User: The target is a DUF4279 domain-containing protein from Cyanobacteriota.

Target sequence: MDKINEIYAYFRLSGVDLDPDEITAKVGIEPTETWKTGDLIIRPKGRRVTRKFSLWKVKSKLDPLGELDPTEVLDLHVESVFEQLEPGWESLVKICRDYDALICGVVYVYTDMPAICLTKENIKKISELNAGIDIDVYARIKE

Starting nanobody, numbered sequentially: EVQLVESGGGVVQPGGSLRLSCVASRILSRFSIMAWYRQTPGNQRDWLATIAGFGRTYYADSVKGRFTVSRDNAKNTVYLQMNSLRPEDTALYYCRDENRKYWGQGTLVTVSS

Folding the sequences together gives this model.
């Protein structure tokens, strides 16, 4: 049974002094994931490390789109993030001036390498947030 | 409470056309991502078409060129125009709000002579 490529996107804010609860209160949007500077992480084999900065993250909610043209999948996930951010957009634009804002794409390649494409409309919205773009591609994953 | 209501299904001859409607009970934003699926008995729902924010549309290969998805934000409605219908298009058709994971109850399309 053949695997399909797995793609998602998320918005993140990060900063050493960022308080995720304050971000949620100011923006009015429940994040997908948060952590605070100093939170403990237990790595494989029991290694203990701490978070070096805080994070506030909203991830795309789309299911896998098996028949969708792969060149269009990342852009649609970015749109899924933007719909979730819309109710707090004005607050978020102001907050992004104070923190490191990114739109992130994550691509797991199991079949052919997909094109990485964003529409003009989504690029404009990224720019409104004063956000960078970071795309992680994990190629040649075999199982 | 139902949040998406499909309509416009019916019986049509091969080669015919139908227009399905999906009315949302809440206001759709310009970022809303809405899609159409169909299901035959004993099978999973198949994705057909998506209309994303700013009006971009996407289609499964099986319907590309025959089906057109559109929206009317003033009416909180998404449409699926189905042309050149074939007996294999017979199915229960659903709309979905992709971020909110809401489904409608479906509308039946039967293509038969």
């Amino acid at each position: 049974m053949d695997k399909i490529n797995e793609i998602y996107a998320y918005f993140r804010l990060s900063g050493v002094d960022l308080d995720p609860d304050e971000i949620t209160a100011k923006v009015g949007i429940e994040p997908t994931e948060t952590w605070k500077t100093g939170d403990l992480i237990i790595r494989p084999k029991g290694r203990r490390v701490t978070r070096k900065f805080s994070l506030w993250k909203v991830k795309s909610k789309l299911d896998p789109l098996g028949e969708l043209d792969p060149t269009e999948v990342l852009d649609l996930h970015v749109e899924s993030v933007f719909e979730q951010l819309e109710p707090g957009w004005e607050s978020l634009v102001k907050i992004c001036r104070d923190y490191d804002a990114l739109i992130c794409g994550v691509v797991y390649v199991y079949t052919d390498m997909p094109a990485i494409c964003l529409t003009k409309e989504n690029i404009k919205k990224i720019s409104e947030l004063n956000a960078g773009i970071d795309i992680d591609v994990y190629a040649r994953i075999k199982e | 409470e139902v949040q998406l209501v499909e309509s416009g299904g019916g019986v049509v001859q091969p080669g015919g056309s139908l227009r399905l409607s999906c009315v949302a009970s809440r206001i759709l934003s310009r970022f809303s991502i809405m899609a159409w699926y169909r299901q035959t008995p004993g099978n999973q729902r198949d994705w057909l078409a998506t209309i994303a924010g700013f009006g971009r549309t996407y289609y499964a290969d099986s319907v590309k060129g025959r089906f057109t998805v559109s929206r009317d934000n003033a009416k909180n409605t998404v449409y699926l125009q189905m042309n050149s219908l074939r007996p294999e298009d017979t199915a229960l058709y659903y709309c979905r709000d992709e971020n909110r994971k809401y489904w409608g109850q479906g509308t039946l399309v039967t293509v038969s002579s």

All structures and binding effects here are model predictions, with no measurements behind them.

The first trial is R30I in the binder's CDR1, where R30 sits near the target's K125. How does it compare with the start?

Expert: It probably outperforms the start by far, and becomes the current lead. I30 makes no lasting target contact, so the likely benefit is relief of repulsion between two positive charges. The binder's F54 now packs against K125, and its R26 and R56 gain salt bridges to the target's E83 and E121, though a few contacts elsewhere disappear.

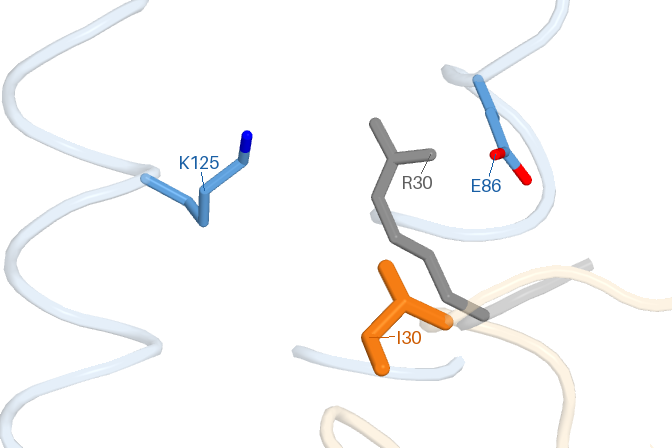
R30I near the target's E86 and K125, with the old side chain gray, the new one orange and target residues blue. Dashes in these pictures mark polar contacts in a single prediction; the discussion ignores those that don't recur across predictions.

User: In CDR2, Y58 rests against the target's L68 and E72. Should Y58K go into affinity maturation?

Expert: No, it is predicted to undermine binding severely, and no reliable binding mode emerges. Despite the acidic E72, this leucine-bearing patch probably suits a hydrophobic side chain better than a charge.

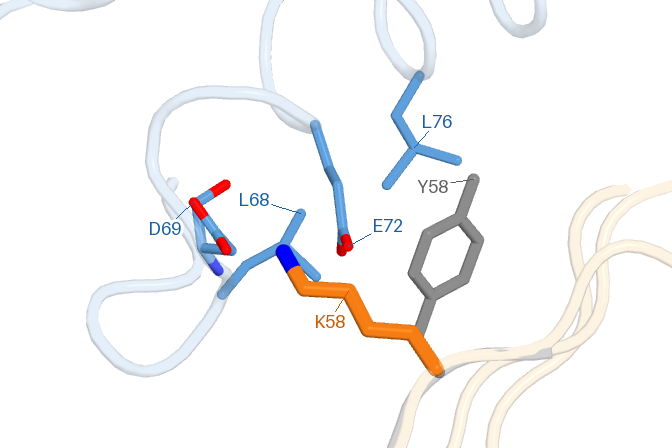
Y58K, overlaid on the earlier pose, with the target's L68, D69, E72 and L76.

User: K101 in CDR3 hydrogen-bonds to the backbone of the target's K61 and forms a salt bridge with its D63. Would K101G loosen the binder's hold?

Expert: Yes, the predicted hold loosens greatly, and the binder's placement becomes uncertain. Glycine has no side chain to reach that loop, and it may also make CDR3 too flexible.

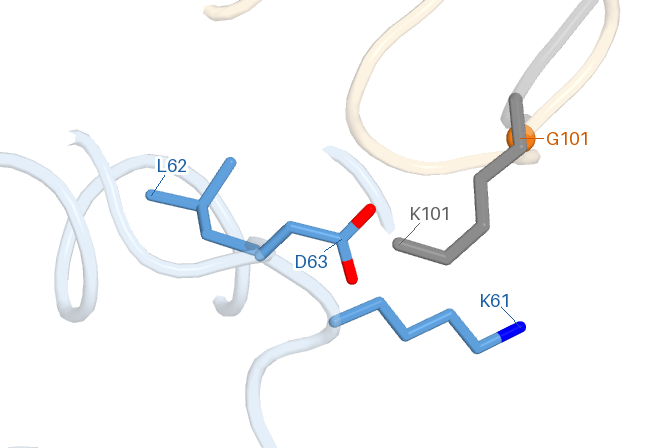
K101G beside the target's K61, L62 and D63.

User: F54 in CDR2 packs against the target's E121 and K125. What would you anticipate from F54L?

Expert: A steep decline in predicted binding. L54 touches only E121, and the binder's R56 loses its salt bridge to that residue. A flat ring probably covers this helix surface better than a smaller, branched side chain.

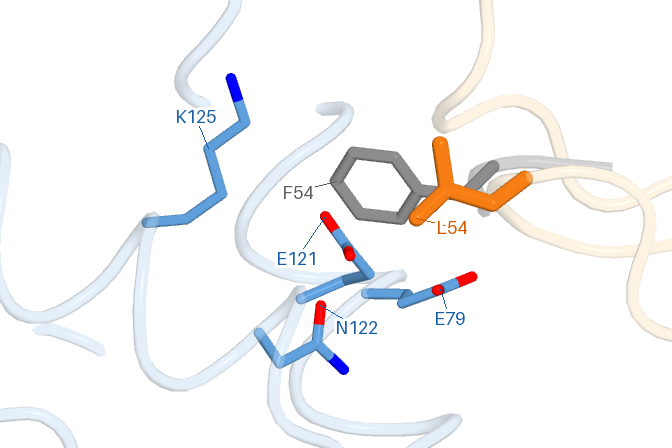
F54L with the target's E79, E121, N122 and K125.

User: The next trial combines E98L, N99Q and K101G in CDR3. E98 grazes the target's L62, N99 hydrogen-bonds to its S80 and E83, and K101 holds its K61 and D63. Does this help, hurt or do nothing?

Expert: It hurts predicted binding badly, leaving no credible complex. K101G does that alone, so this says little about the other two changes.

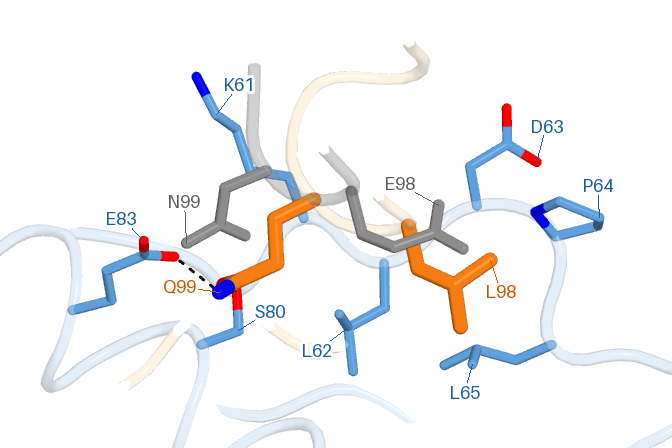
N99Q and E98L near the target's K61, L62, D63, S80 and E83.

User: Is the binder improved by F54Y, which adds a hydroxyl to the ring lying on the target's E121 and K125?

Expert: It appears not; predicted binding is about the same, and the current lead keeps F54. Like leucine, tyrosine touches E121 but not K125, so the aromatic ring seems to matter more than the K125 contact.

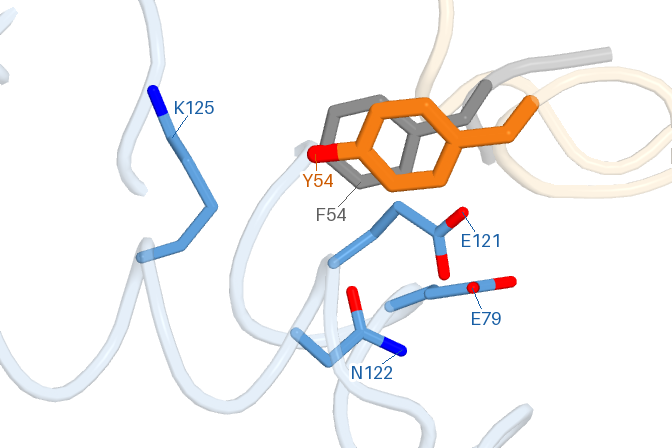
F54Y with the target's E79, E121, N122 and K125.

User: F31 in CDR1 lies against the target's F82, E83, E86 and K125. Evaluate F31L against the current lead.

Expert: It probably underperforms. L31 keeps E83 and E86 but no longer reaches F82 or K125. Leucine seems too small to fill the space between these helices.

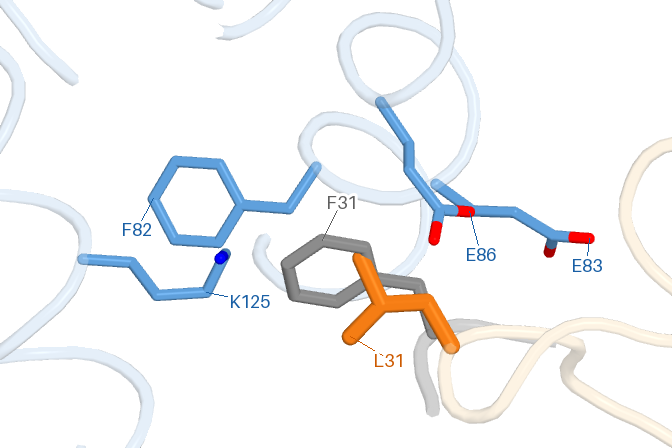
F31L among the target's F82, E83, E86 and K125.

User: Should Y58L, E98L and N99Q go forward together? Y58 covers the target's L68 and E72, E98 brushes its L62, and N99 bonds to its S80 and E83.

Expert: No, they seem to weaken predicted binding. L58 only skims the target's V73 and L76, while Q99 keeps the side-chain hydrogen bonds but loses one to the S80 backbone. The target's D69 gains the binder's L98, Y37 and R96 as partners, but the binder's I33 slips off E79 and S80, and R26 leaves E83. Those losses may outweigh the gains, though no single change can be blamed from this trial.

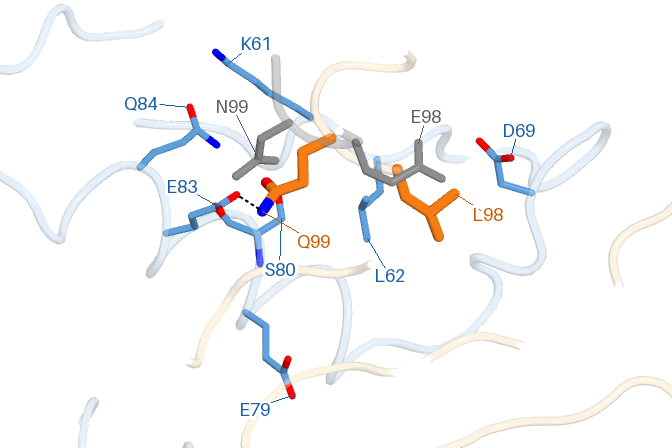
N99Q and E98L with the target's L62, D69, S80 and E83.

User: I33 in CDR1 nestles against the target's L62, E79 and S80. Would I33L loosen the hold?

Expert: Yes, sharply in the prediction, with no trustworthy pose remaining. Leucine is the same size but branches farther from the backbone, so shape probably matters here.

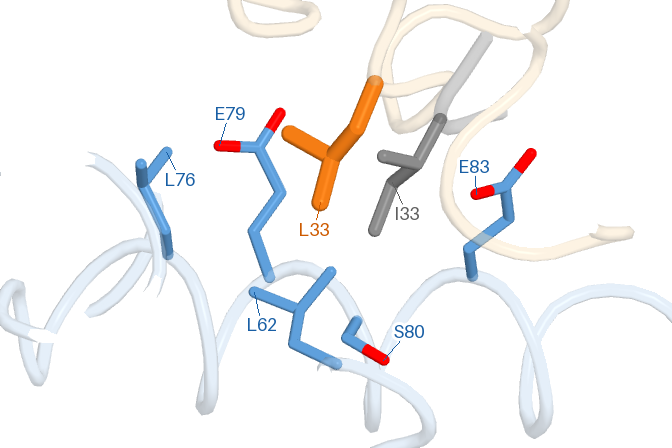
I33L facing the target's L62, L76, E79, S80 and E83.

User: N99 hydrogen-bonds to the target's E83 and to both the side chain and backbone of its S80. What would you expect from N99K?

Expert: A large predicted decline, with no dependable binding mode. Lysine could pair with E83 in principle, but it is probably too long, and it cannot both donate and accept hydrogen bonds as an amide does.

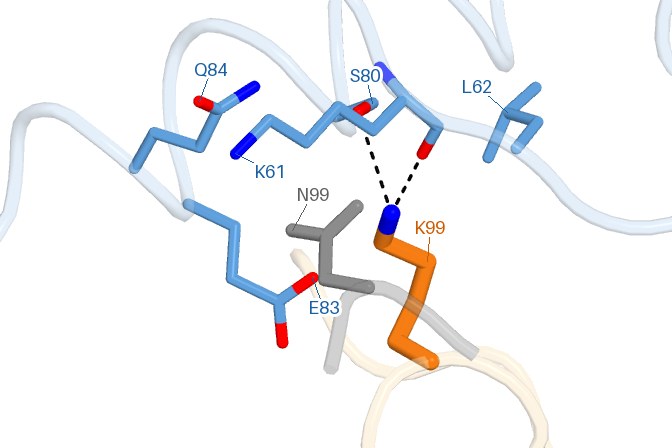
N99K near the target's S80, E83 and Q84.

User: Rate Y58L, N99Q and K101G together. They replace the residues touching the target's L68 and E72, its S80 and E83, and its K61 and D63, respectively.

Expert: They hurt predicted binding heavily, and the complex is again poorly defined. K101G could account for that by itself; the other changes do not rescue it.

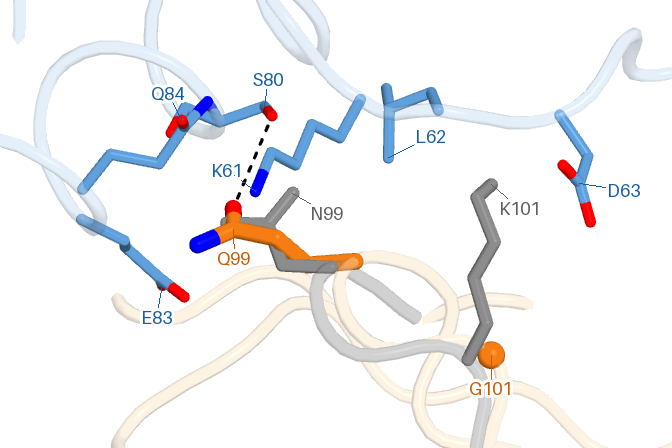
N99Q and K101G with the target's K61, D63, S80 and E83.

User: R56 forms salt bridges with the target's D75, E79 and E121 and touches its T119, while R96 pairs with its D63 and R100 with its E83. Is the binder improved by R56G, R96N and R100F?

Expert: It appears not; predicted binding hardly changes, and the current lead stays. However, the binder adopts a different pose, with F100 against the target's Y108 and Y138, and neither G56 nor N96 in steady contact. This therefore doesn't show that the arginines are dispensable at the original site.

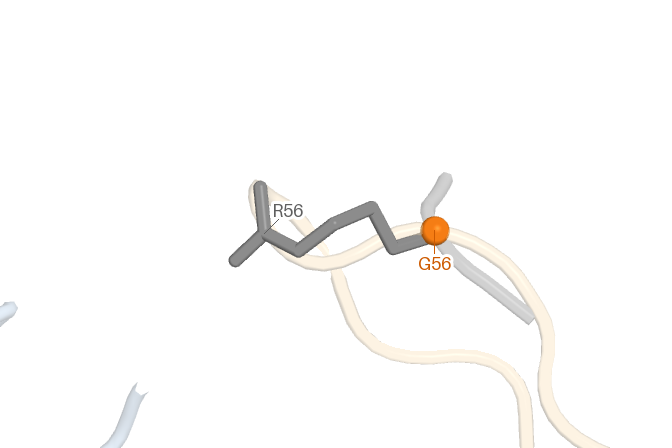
R56G, with the old binder overlaid on the new pose and no target residue close enough to draw.

User: Evaluate T57Q, Y58L and E98L together. T57 in CDR2 has no stable target contact, Y58 lies on the target's L68 and E72, and E98 just reaches its L62.

Expert: This probably outperforms the current lead, and it takes over with all three changes. Q57 makes no steady contact, L58 packs against the target's L76, and L98 against its D69. The binder's Y37 hydrogen-bonds to D69, R96 switches there from D63, and W47 meets the target's P70, while R56 lets go of T119 and E121. Hydrophobic packing and one less negative charge near an acidic loop may both help, but the credit belongs to the set.

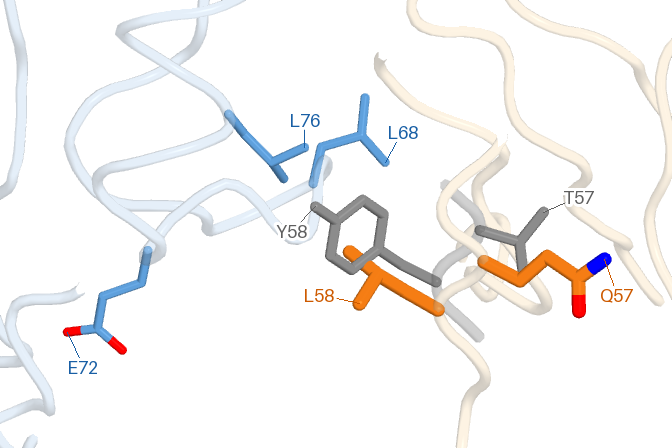
Y58L and T57Q near the target's L68, E72 and L76.

User: R26 in CDR1 pairs with the target's E83, A52 in CDR2 lightly touches its L76 and E79, and L58 rests on L76. Should R26L, A52G and L58P be adopted?

Expert: No, predicted binding suffers. L26 loses the salt bridge, G52 remains in light contact, and P58 touches the target's V73 and L76. The binder's F54 shifts from K125 toward E79 and T119, and N99 loses its bond to the S80 backbone. The lost polar contacts may explain it, but the changes can't be separated.

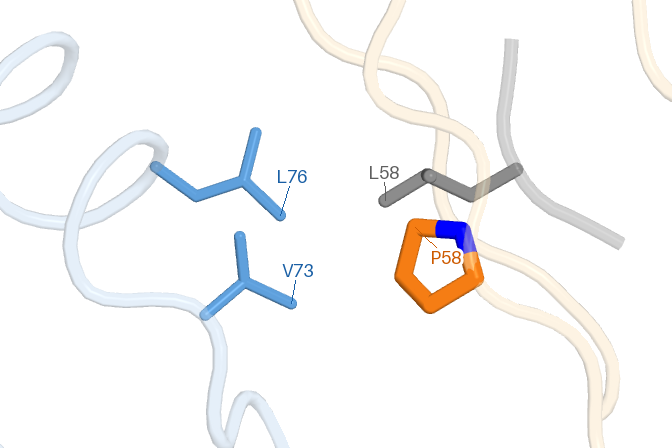
L58P beside the target's V73 and L76.

User: Would F31W, L58V and N99D loosen the hold? F31 covers the target's F82, E83, E86 and K125, L58 touches its L76, and N99 bonds to its S80 and E83.

Expert: Yes, the predicted hold is far weaker, with no convincing pose. Aspartate could repel E83, tryptophan could crowd its site, and valine could fall short of L76; none is tested alone.

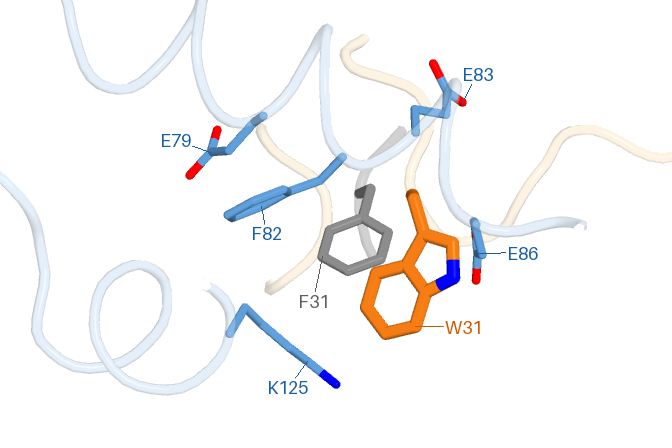
F31W, overlaid on the earlier pose, with the target's E79, F82, E83, E86 and K125.

User: A52 only brushes the target's L76 and E79. What would you anticipate from A52I?

Expert: A major decline in predicted binding, and the binder finds no reliable placement. There is probably too little room against this helix for a bulky, branched side chain.

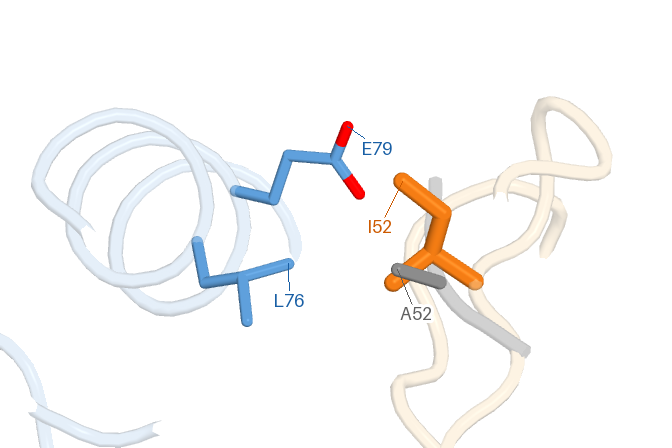
A52I facing the target's L76 and E79.

User: Rate N99Q alone, which lengthens the amide that bonds to the target's E83 and to the side chain and backbone of its S80.

Expert: It hurts predicted binding greatly. Q99 still bonds to both side chains but misses the S80 backbone, suggesting that one extra methylene spoils the fit. This may also explain why Y58L and E98L fared worse alongside N99Q than alongside T57Q.

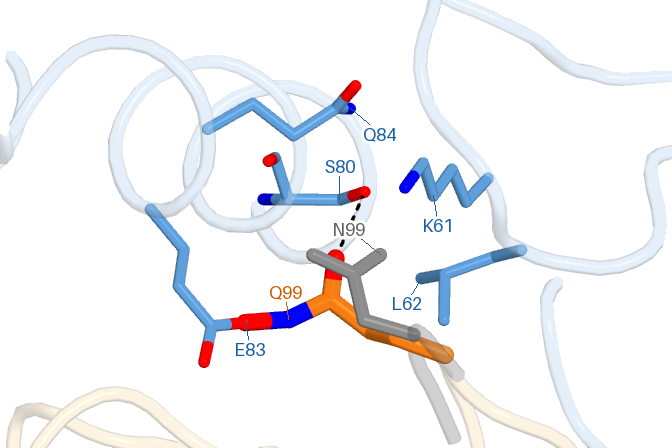
N99Q with the target's K61, L62, S80, E83 and Q84.

User: Which design is best overall, and what does this target want from a binder?

Expert: The best carries R30I, T57Q, Y58L and E98L. It is predicted to bind far better than the start, with moderate confidence in the interface.

Final sequence: EVQLVESGGGVVQPGGSLRLSCVASRILSIFSIMAWYRQTPGNQRDWLATIAGFGRQLYADSVKGRFTVSRDNAKNTVYLQMNSLRPEDTALYYCRDLNRKYWGQGTLVTVSS

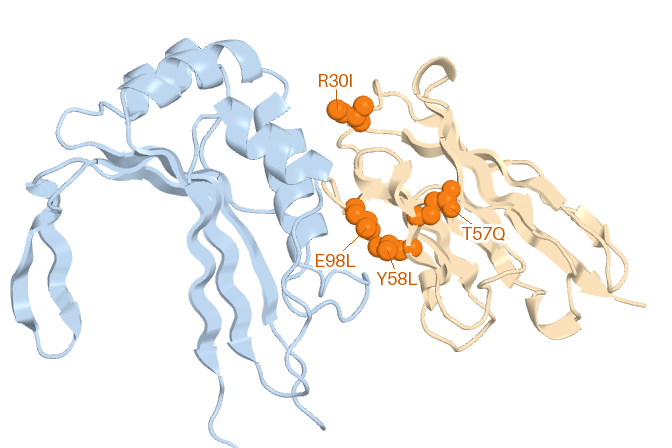
The final complex, with the target pale blue, the binder pale orange and the changed side chains as orange spheres.

The predictions favor a close fit along the target's helix from D75 to E86. On the binder, that means phenylalanine at 31, isoleucine at 33, a small residue at 52 and asparagine at 99, with R26, R56 and R100 meeting the helix's acidic side chains. They also favor an aromatic ring at 54 against the target's E121, and keeping K101 beside its K61. Leucines at 58 and 98, against the target's L76 and D69, are supported only as part of a set with Q57.

The predictions argue against arginine at 30 near the target's K125, lysine at 58, bulk at 52, glycine at 101 and longer side chains at 99. Even conservative-looking swaps to leucine at 31, 33 or 54 are expected to weaken binding.